# Minibinder variants against an Anaerolineae transcriptional repressor

The target was a transcriptional repressor from an Anaerolineae bacterium, possibly a single domain of it.

Target sequence: MTMTFQQQARDAIRDSGGRITPQREILFDLLAHVENDIDADALFRLAAQQDPNISLPTVYRTLNTLEDADVIAAQYVSTDHERKVYRVNNRKNVFHFTCRRCGKVTPVTSKLVDQLRRELGSQIGADVVTLCMCAGGLCEDCRKEESGL

Starting binder sequence: GMIEEVYYFVGFQDKKGNFHMRMFEKKKDMKRYVKEVRESGNVKGPDVLTVKLFIKVKRADEEMLRKLQRIMRKYMRKILKELLQ

The two are predicted to dock like this:
Amino acid sequence: MTMTFQQQARDAIRDSGGRITPQREILFDLLAHVENDIDADALFRLAAQQDPNISLPTVYRTLNTLEDADVIAAQYVSTDHERKVYRVNNRKNVFHFTCRRCGKVTPVTSKLVDQLRRELGSQIGADVVTLCMCAGGLCEDCRKEESGL
Amino acid sequence: GMIEEVYYFVGFQDKKGNFHMRMFEKKKDMKRYVKEVRESGNVKGPDVLTVKLFIKVKRADEEMLRKLQRIMRKYMRKILKELLQ
Repeated sequence: MTMTFQQQARDAIRDSGGRITPQREILFDLLAHVENDIDADALFRLAAQQDPNISLPTVYRTLNTLEDADVIAAQYVSTDHERKVYRVNNRKNVFHFTCRRCGKVTPVTSKLVDQLRRELGSQIGADVVTLCMCAGGLCEDCRKEESGL
Repeated sequence: GMIEEVYYFVGFQDKKGNFHMRMFEKKKDMKRYVKEVRESGNVKGPDVLTVKLFIKVKRADEEMLRKLQRIMRKYMRKILKELLQ
């Protein structure tokens, strides 16, 4: 039986010694319903529409707790690898590829990424908290344009 | 405590079809290598791939970090080859 994301998030907060507050419930619901990756500032703006008293530190603390519990996953995106985004951890072995010419971000699905995560888990154990990968290069369309084909 | 590690990988295929990969701990060293590779005239096609890998670990000694780096080099070589195909 698979628990909902919100139940997993509540368990992660309680296990960390935190409390389930209405503001955190807003964050859980937003994370559960966002179709794409989201950064902390965007999440904060959406949450503030529902509760103007929410603070950015509360958003970061909640995201860190959920990330540490592997309930959400984080990765860096963009060609300079500076922007951090989050998603509900669905255990798909995807990292993101950013085209250095057009900026298009594409998920990369590979069994090799899953194998990497499993081997790190087995060799290093539960000490690995976060693994984020961001690739850069030319997407297929931009490769064709640079080659003149 | 927590230990945060960042690694940068560069991969490309040379004109003879051989795959090359380097790992760096500093972004500027990675960028210097990318520039050298692109200026070498030895890249098959226009594509030099980069990967930034961020990992957060609760505990690490030097042996654990060596295991981490070895595993990441092994898999990143395979992943970069796959992306270049």

All structures and binding effects described here were predicted by computation, not measured in a laboratory.

## 1. L49H

L49H ranked about level with the starting design, which remained the template (the best design so far). On the binder's third strand, leucine had only grazed target F97, G136 and G137. Histidine rested against F97, but binder D47 lost its salt bridge to target R143, so gains and losses may have cancelled.

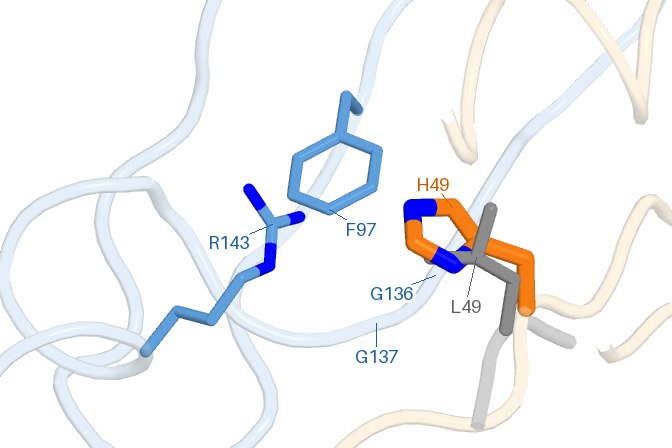
L49H near target F97, G136, G137 and R143, with the old side chain gray, the new one orange and target residues blue. The close-ups each come from a single predicted structure, whose polar contacts are dashed; the text goes by what most predictions agree on, which may be fewer bonds.

## 2. K52P

The K52P mutant underperformed in silico and was dropped. Lysine, on the same strand, had contacted target H81 and paired its backbone with target C134. Proline kept neither interaction. It has no backbone NH to donate, which probably disrupted the pairing between binder and target strands.

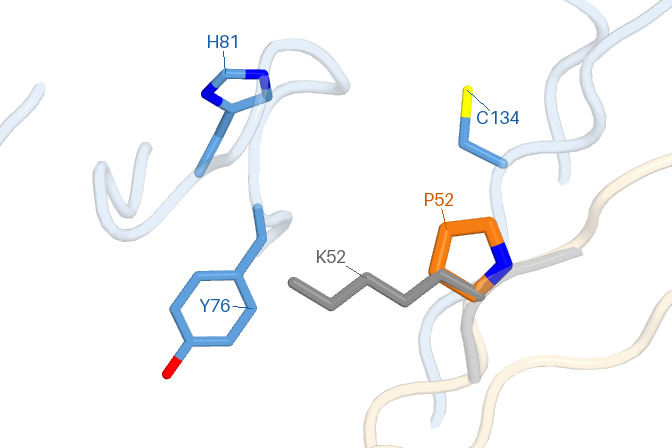
K52P with target Y76, H81 and C134.

## 3. Y75H

Y75H made no appreciable difference to the ranking and was not kept. In the binder's second helix, histidine lay against target Q115, L116 and E119 as tyrosine had, and added a hydrogen bond to E119. Either ring seemed to suit this partly polar surface.

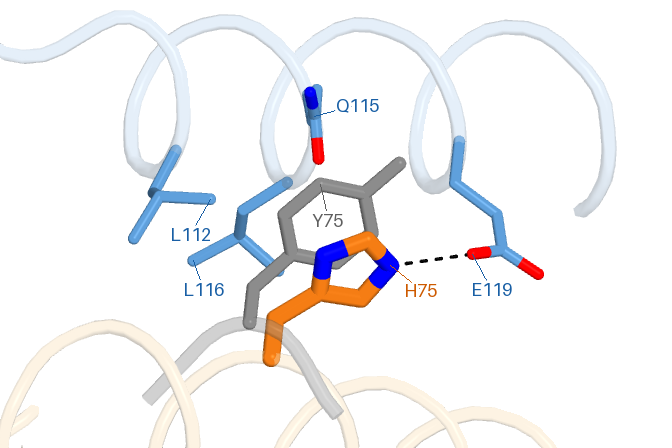
Y75H with target L112, Q115, L116 and E119.

## 4. D47S

D47S was computed to be neutral, leaving the template unchanged. In the loop before the third strand, aspartate had formed a salt bridge with target R143 and a hydrogen bond to the backbone of target L138. Serine merely brushed L138, suggesting that those polar contacts had contributed little.

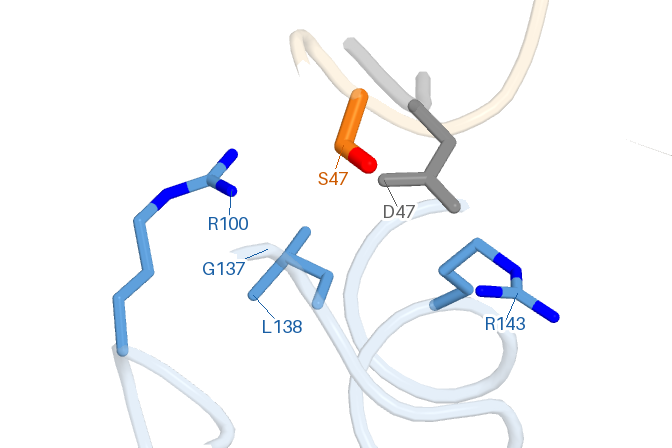
D47S with target R100, G137, L138 and R143.

## 5. M64L and K67R

The M64L and K67R mutant performed much like the template in silico and was set aside. Both replacements lay in the second helix. Leucine kept methionine's contact with target I124 and added target A126. Arginine leaned on I124, whereas lysine had hardly reached target Q123. Both retained the original side-chain character, perhaps explaining the unchanged rank.

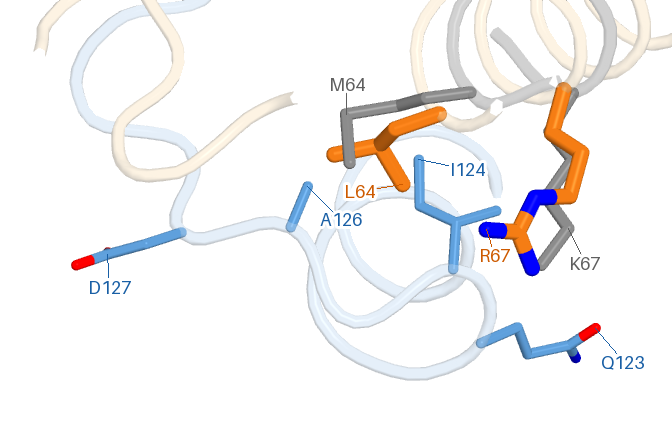
M64L and K67R with target Q123, I124, A126 and D127.

## 6. F54Y and I79W

With F54Y and I79W, the modelled interface neither improved nor deteriorated, and the template stayed. Tyrosine reproduced phenylalanine's strand contacts with target Y76, T130 and C132. In the second helix, tryptophan kept isoleucine's contact with target L112 but traded F95 and V113 for M133, exchanging one set of hydrophobic partners for another.

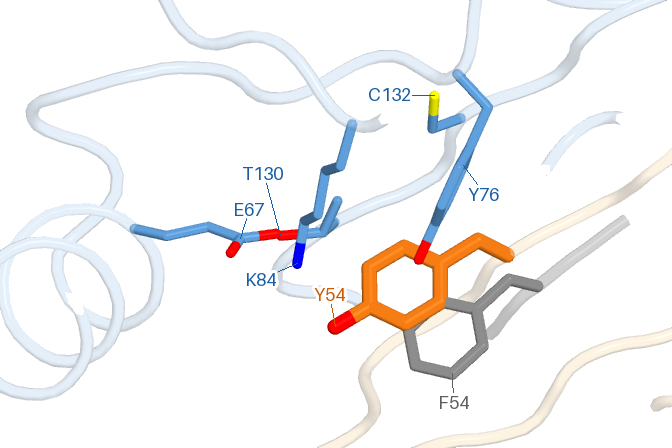
F54Y with target E67, Y76, K84, T130 and C132.

## 7. L49Y and K52L

L49Y with K52L ranked alongside the template and was not adopted. The binder shifted, placing Y49 against target A135. L52 lay against target Y76 and H81, and its backbone paired with target C132, where lysine had paired with C134. The rearrangement brought no evident net benefit.

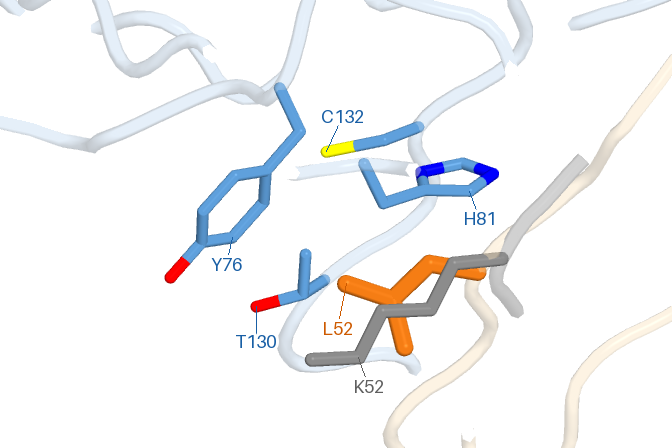
K52L with target Y76, H81, T130 and C132, the old binder overlaid on the new pose.

## 8. K52E

K52E was expected to bind about as strongly as the template, which was retained. Glutamate gave up lysine's contacts with target H81 but preserved backbone pairing with target C134. Taken with the proline and leucine mutants, this suggested that the backbone mattered more here than the charge.

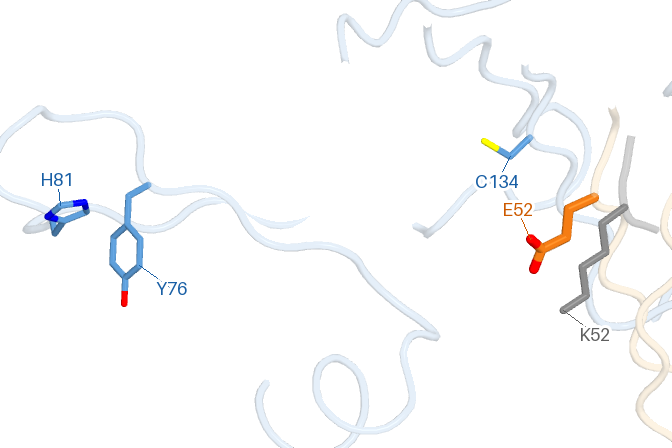
K52E with target Y76, H81 and C134.

## 9. D47I

D47I outperformed the starting design in silico and became the template. The loop residue left target R143 and L138 and settled against target F97, an aromatic partner suited to isoleucine.

The binder also moved, sliding its strand pairing by two residues. Binder V48 now paired with target G136, and binder F54 with target V129 and T130 instead of C132. Binder L49 gained hydrophobic contacts with target M133 and A135. Since serine had been neutral, the benefit probably came from the hydrophobic side chain and the new alignment, not simply from removing a charge.

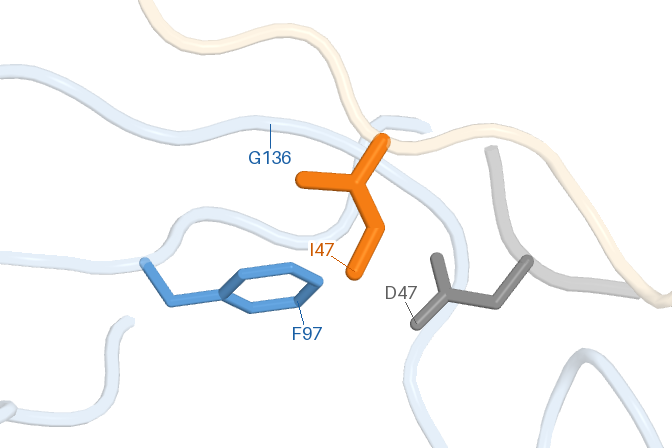
D47I with target F97 and G136, the old binder overlaid on the new pose.

## 10. K27A and F54L

The K27A and F54L mutant was expected to be a much weaker binder and was discarded. In the first helix, lysine had scarcely met target D80, and alanine made no lasting contact. L54 lost phenylalanine's contacts with target V129 and T130 and paired with C132, as in the starting alignment. Binder I47 also left target F97. The strand replacement seemed the likelier cause, although neither was tested alone.

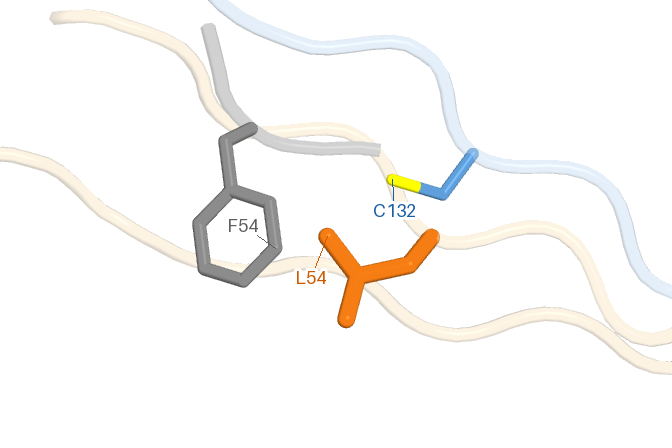
F54L with target C132, the old binder overlaid on the new pose.

## 11. P46N and I55Y

P46N and I55Y together improved the modelled interface, and both were carried into the template. In the loop, asparagine lay against target L138, where proline had made only glancing contacts nearby. On the strand, tyrosine kept isoleucine's contacts with target A126 and V128 and also reached I124, plausibly covering more of this hydrophobic patch. Binder R38 and T50 gained hydrogen bonds to the target backbone at G136 and C134, respectively. The contribution of each replacement could not be separated.

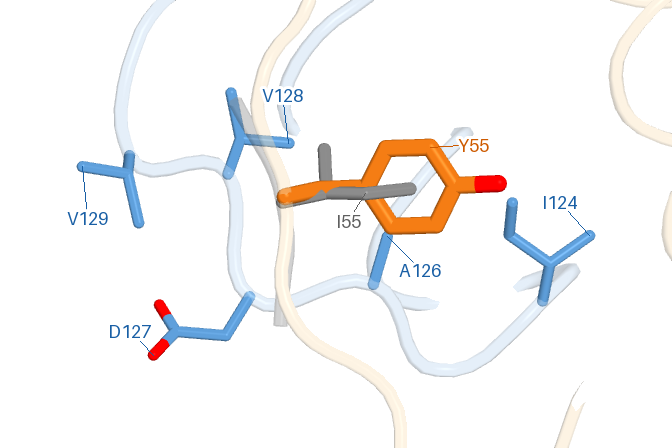
I55Y with target I124, A126, D127, V128 and V129.

## 12. G45E and V51L

G45E with V51L was computed to be unfavorable and was not kept. Loop glycine had made no steady contact, and glutamate only skimmed target R143. On the strand, valine had nestled against target L131 and M133, whereas leucine met A135 in a shifted pose. Binder T50 paired with target G136 again. Losing glycine's flexibility or valine's strand-favoring shape could have encouraged this slip.

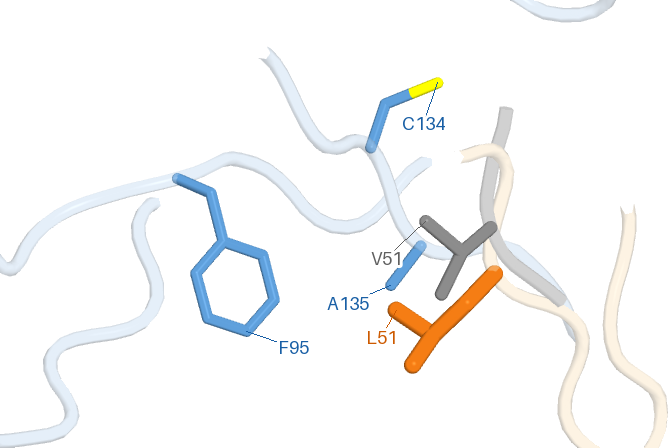
V51L with target F95, C134 and A135, the old binder overlaid on the new pose.

## 13. F54W and Y75H

The F54W and Y75H mutant ranked far worse, so the template stood. Tryptophan touched a broad target surface, including E67, Y76 and K84, but its backbone paired with C132 instead of V129 and T130. Histidine kept tyrosine's hydrogen bond to target E119 while losing contact with L112. Y75H had been neutral on the starting design, which pointed tentatively to F54W and the altered alignment.

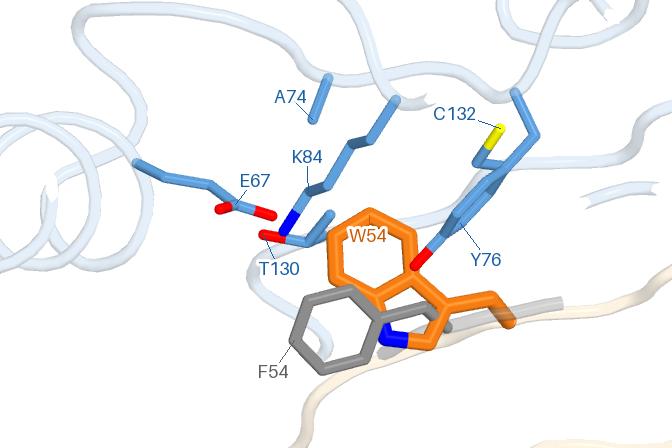
F54W with target E67, A74, Y76, K84, T130 and C132, the old binder overlaid on the new pose.

## 14. I47H and F54K

Under I47H and F54K, the modelled interface deteriorated sharply, and both were rejected. The binder moved, with H47 against target R143 instead of F97. K54 lost phenylalanine's contact with target V129 and paired with C132. Either polar replacement could have undone hydrophobic packing that held the template's alignment.

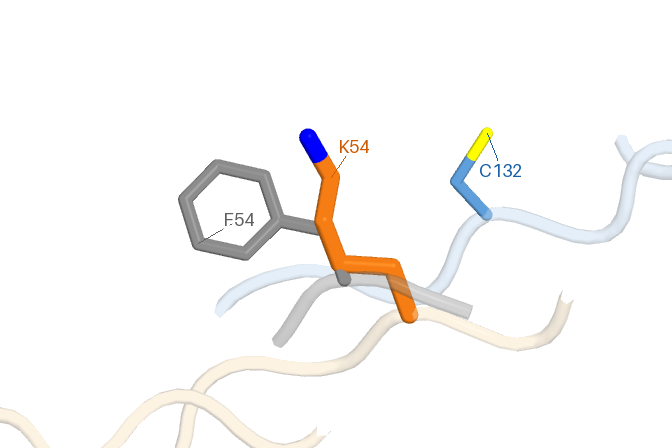
F54K with target C132, the old binder overlaid on the new pose.

## 15. K74E

K74E underperformed heavily in silico and was dropped. From the second helix, lysine had formed a salt bridge with target E119. Glutamate made no stable contact and was probably repelled by that same residue. The pose shifted too, and binder R38 and N46 lost their contacts with the target.

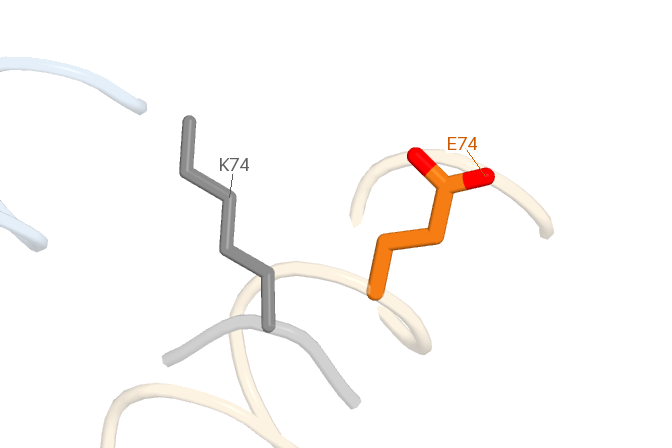
K74E, with the old binder overlaid on the new pose and no target residue close enough to be drawn.

## 16. I71F

The I71F mutant was expected to be a weaker binder than the template and was not adopted. In the second helix, phenylalanine kept isoleucine's contacts with target E119, L120 and Q123 and added L116. However, binder K67 lost target I124, and binder N46 lost target L138. The ring may have been too bulky, although the local contacts did not clearly explain the result.

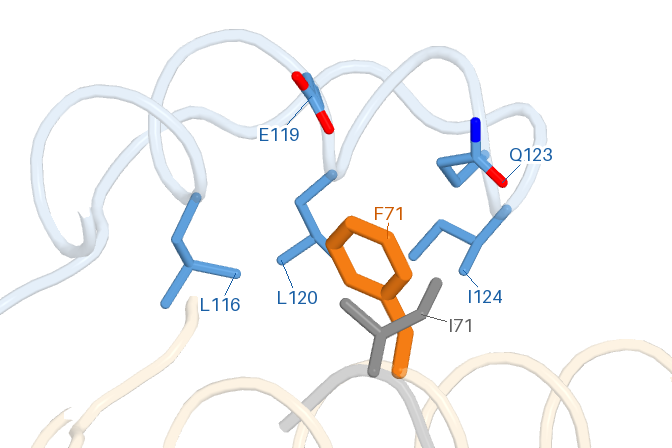
I71F with target L116, E119, L120, Q123 and I124.

## 17. I71K

I71K was computed to be strongly unfavorable and was discarded. Lysine formed a salt bridge with target E119 and touched L116 and I124, but lost isoleucine's contact with L120. The binder shifted, and its V48 no longer paired with target G136. Together with I71F, this suggested a site suited to a compact hydrophobic side chain.

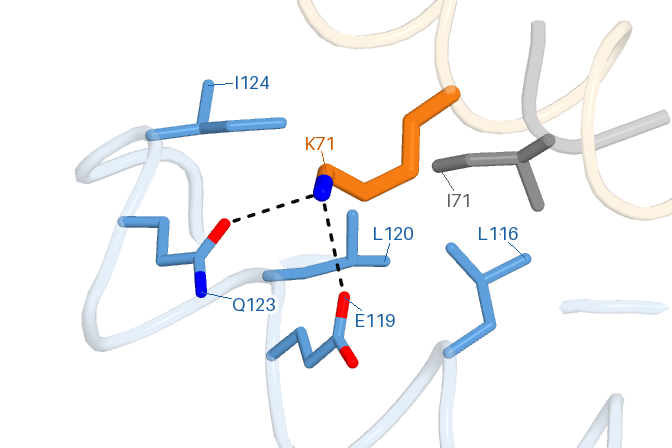
I71K with target L116, E119, L120, Q123 and I124, the old binder overlaid on the new pose.

## Final design and target preferences

The best design was mutant 11, carrying P46N, D47I and I55Y. It ranked far better than the starting design, and its interface was predicted with confidence.

Final binder sequence: GMIEEVYYFVGFQDKKGNFHMRMFEKKKDMKRYVKEVRESGNVKGNIVLTVKLFYKVKRADEEMLRKLQRIMRKYMRKILKELLQ

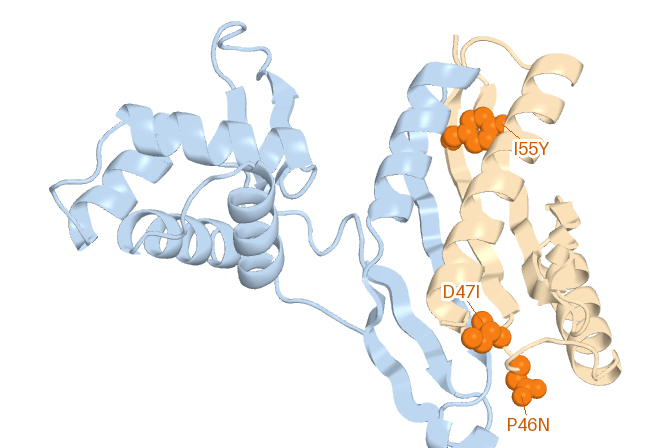
The final complex, with the target pale blue, the binder pale orange and side chains that differ from the start as orange spheres.

The predictions favored a binder strand, residues 48 to 56, paired with the target strand from G136 back to D127. In the preferred alignment, hydrophobic binder I47 met target F97 and binder F54 met target V129. Binder L49, V51, L53 and Y55 covered a largely nonpolar target surface including I124, V128, L131, M133 and A135. Binder N46, introduced together with Y55, rested on target L138.

The binder's second helix supplied the other main contact surface. There the predictions favored compact, hydrophobic I71 against target L120 and positively charged K74 beside target E119. Binder Y75 covered target L112 and L116, while binder I79 and L83 lay against target F95.

The predictions argued against proline in the paired strand, an acidic residue at binder position 74, and a bulky or charged one at 71. They also favored keeping G45, V51 and, in the new alignment, F54, though that evidence came only from double mutants. Extra contacts did not by themselves earn a better rank, and most late setbacks coincided with loss of the preferred strand alignment.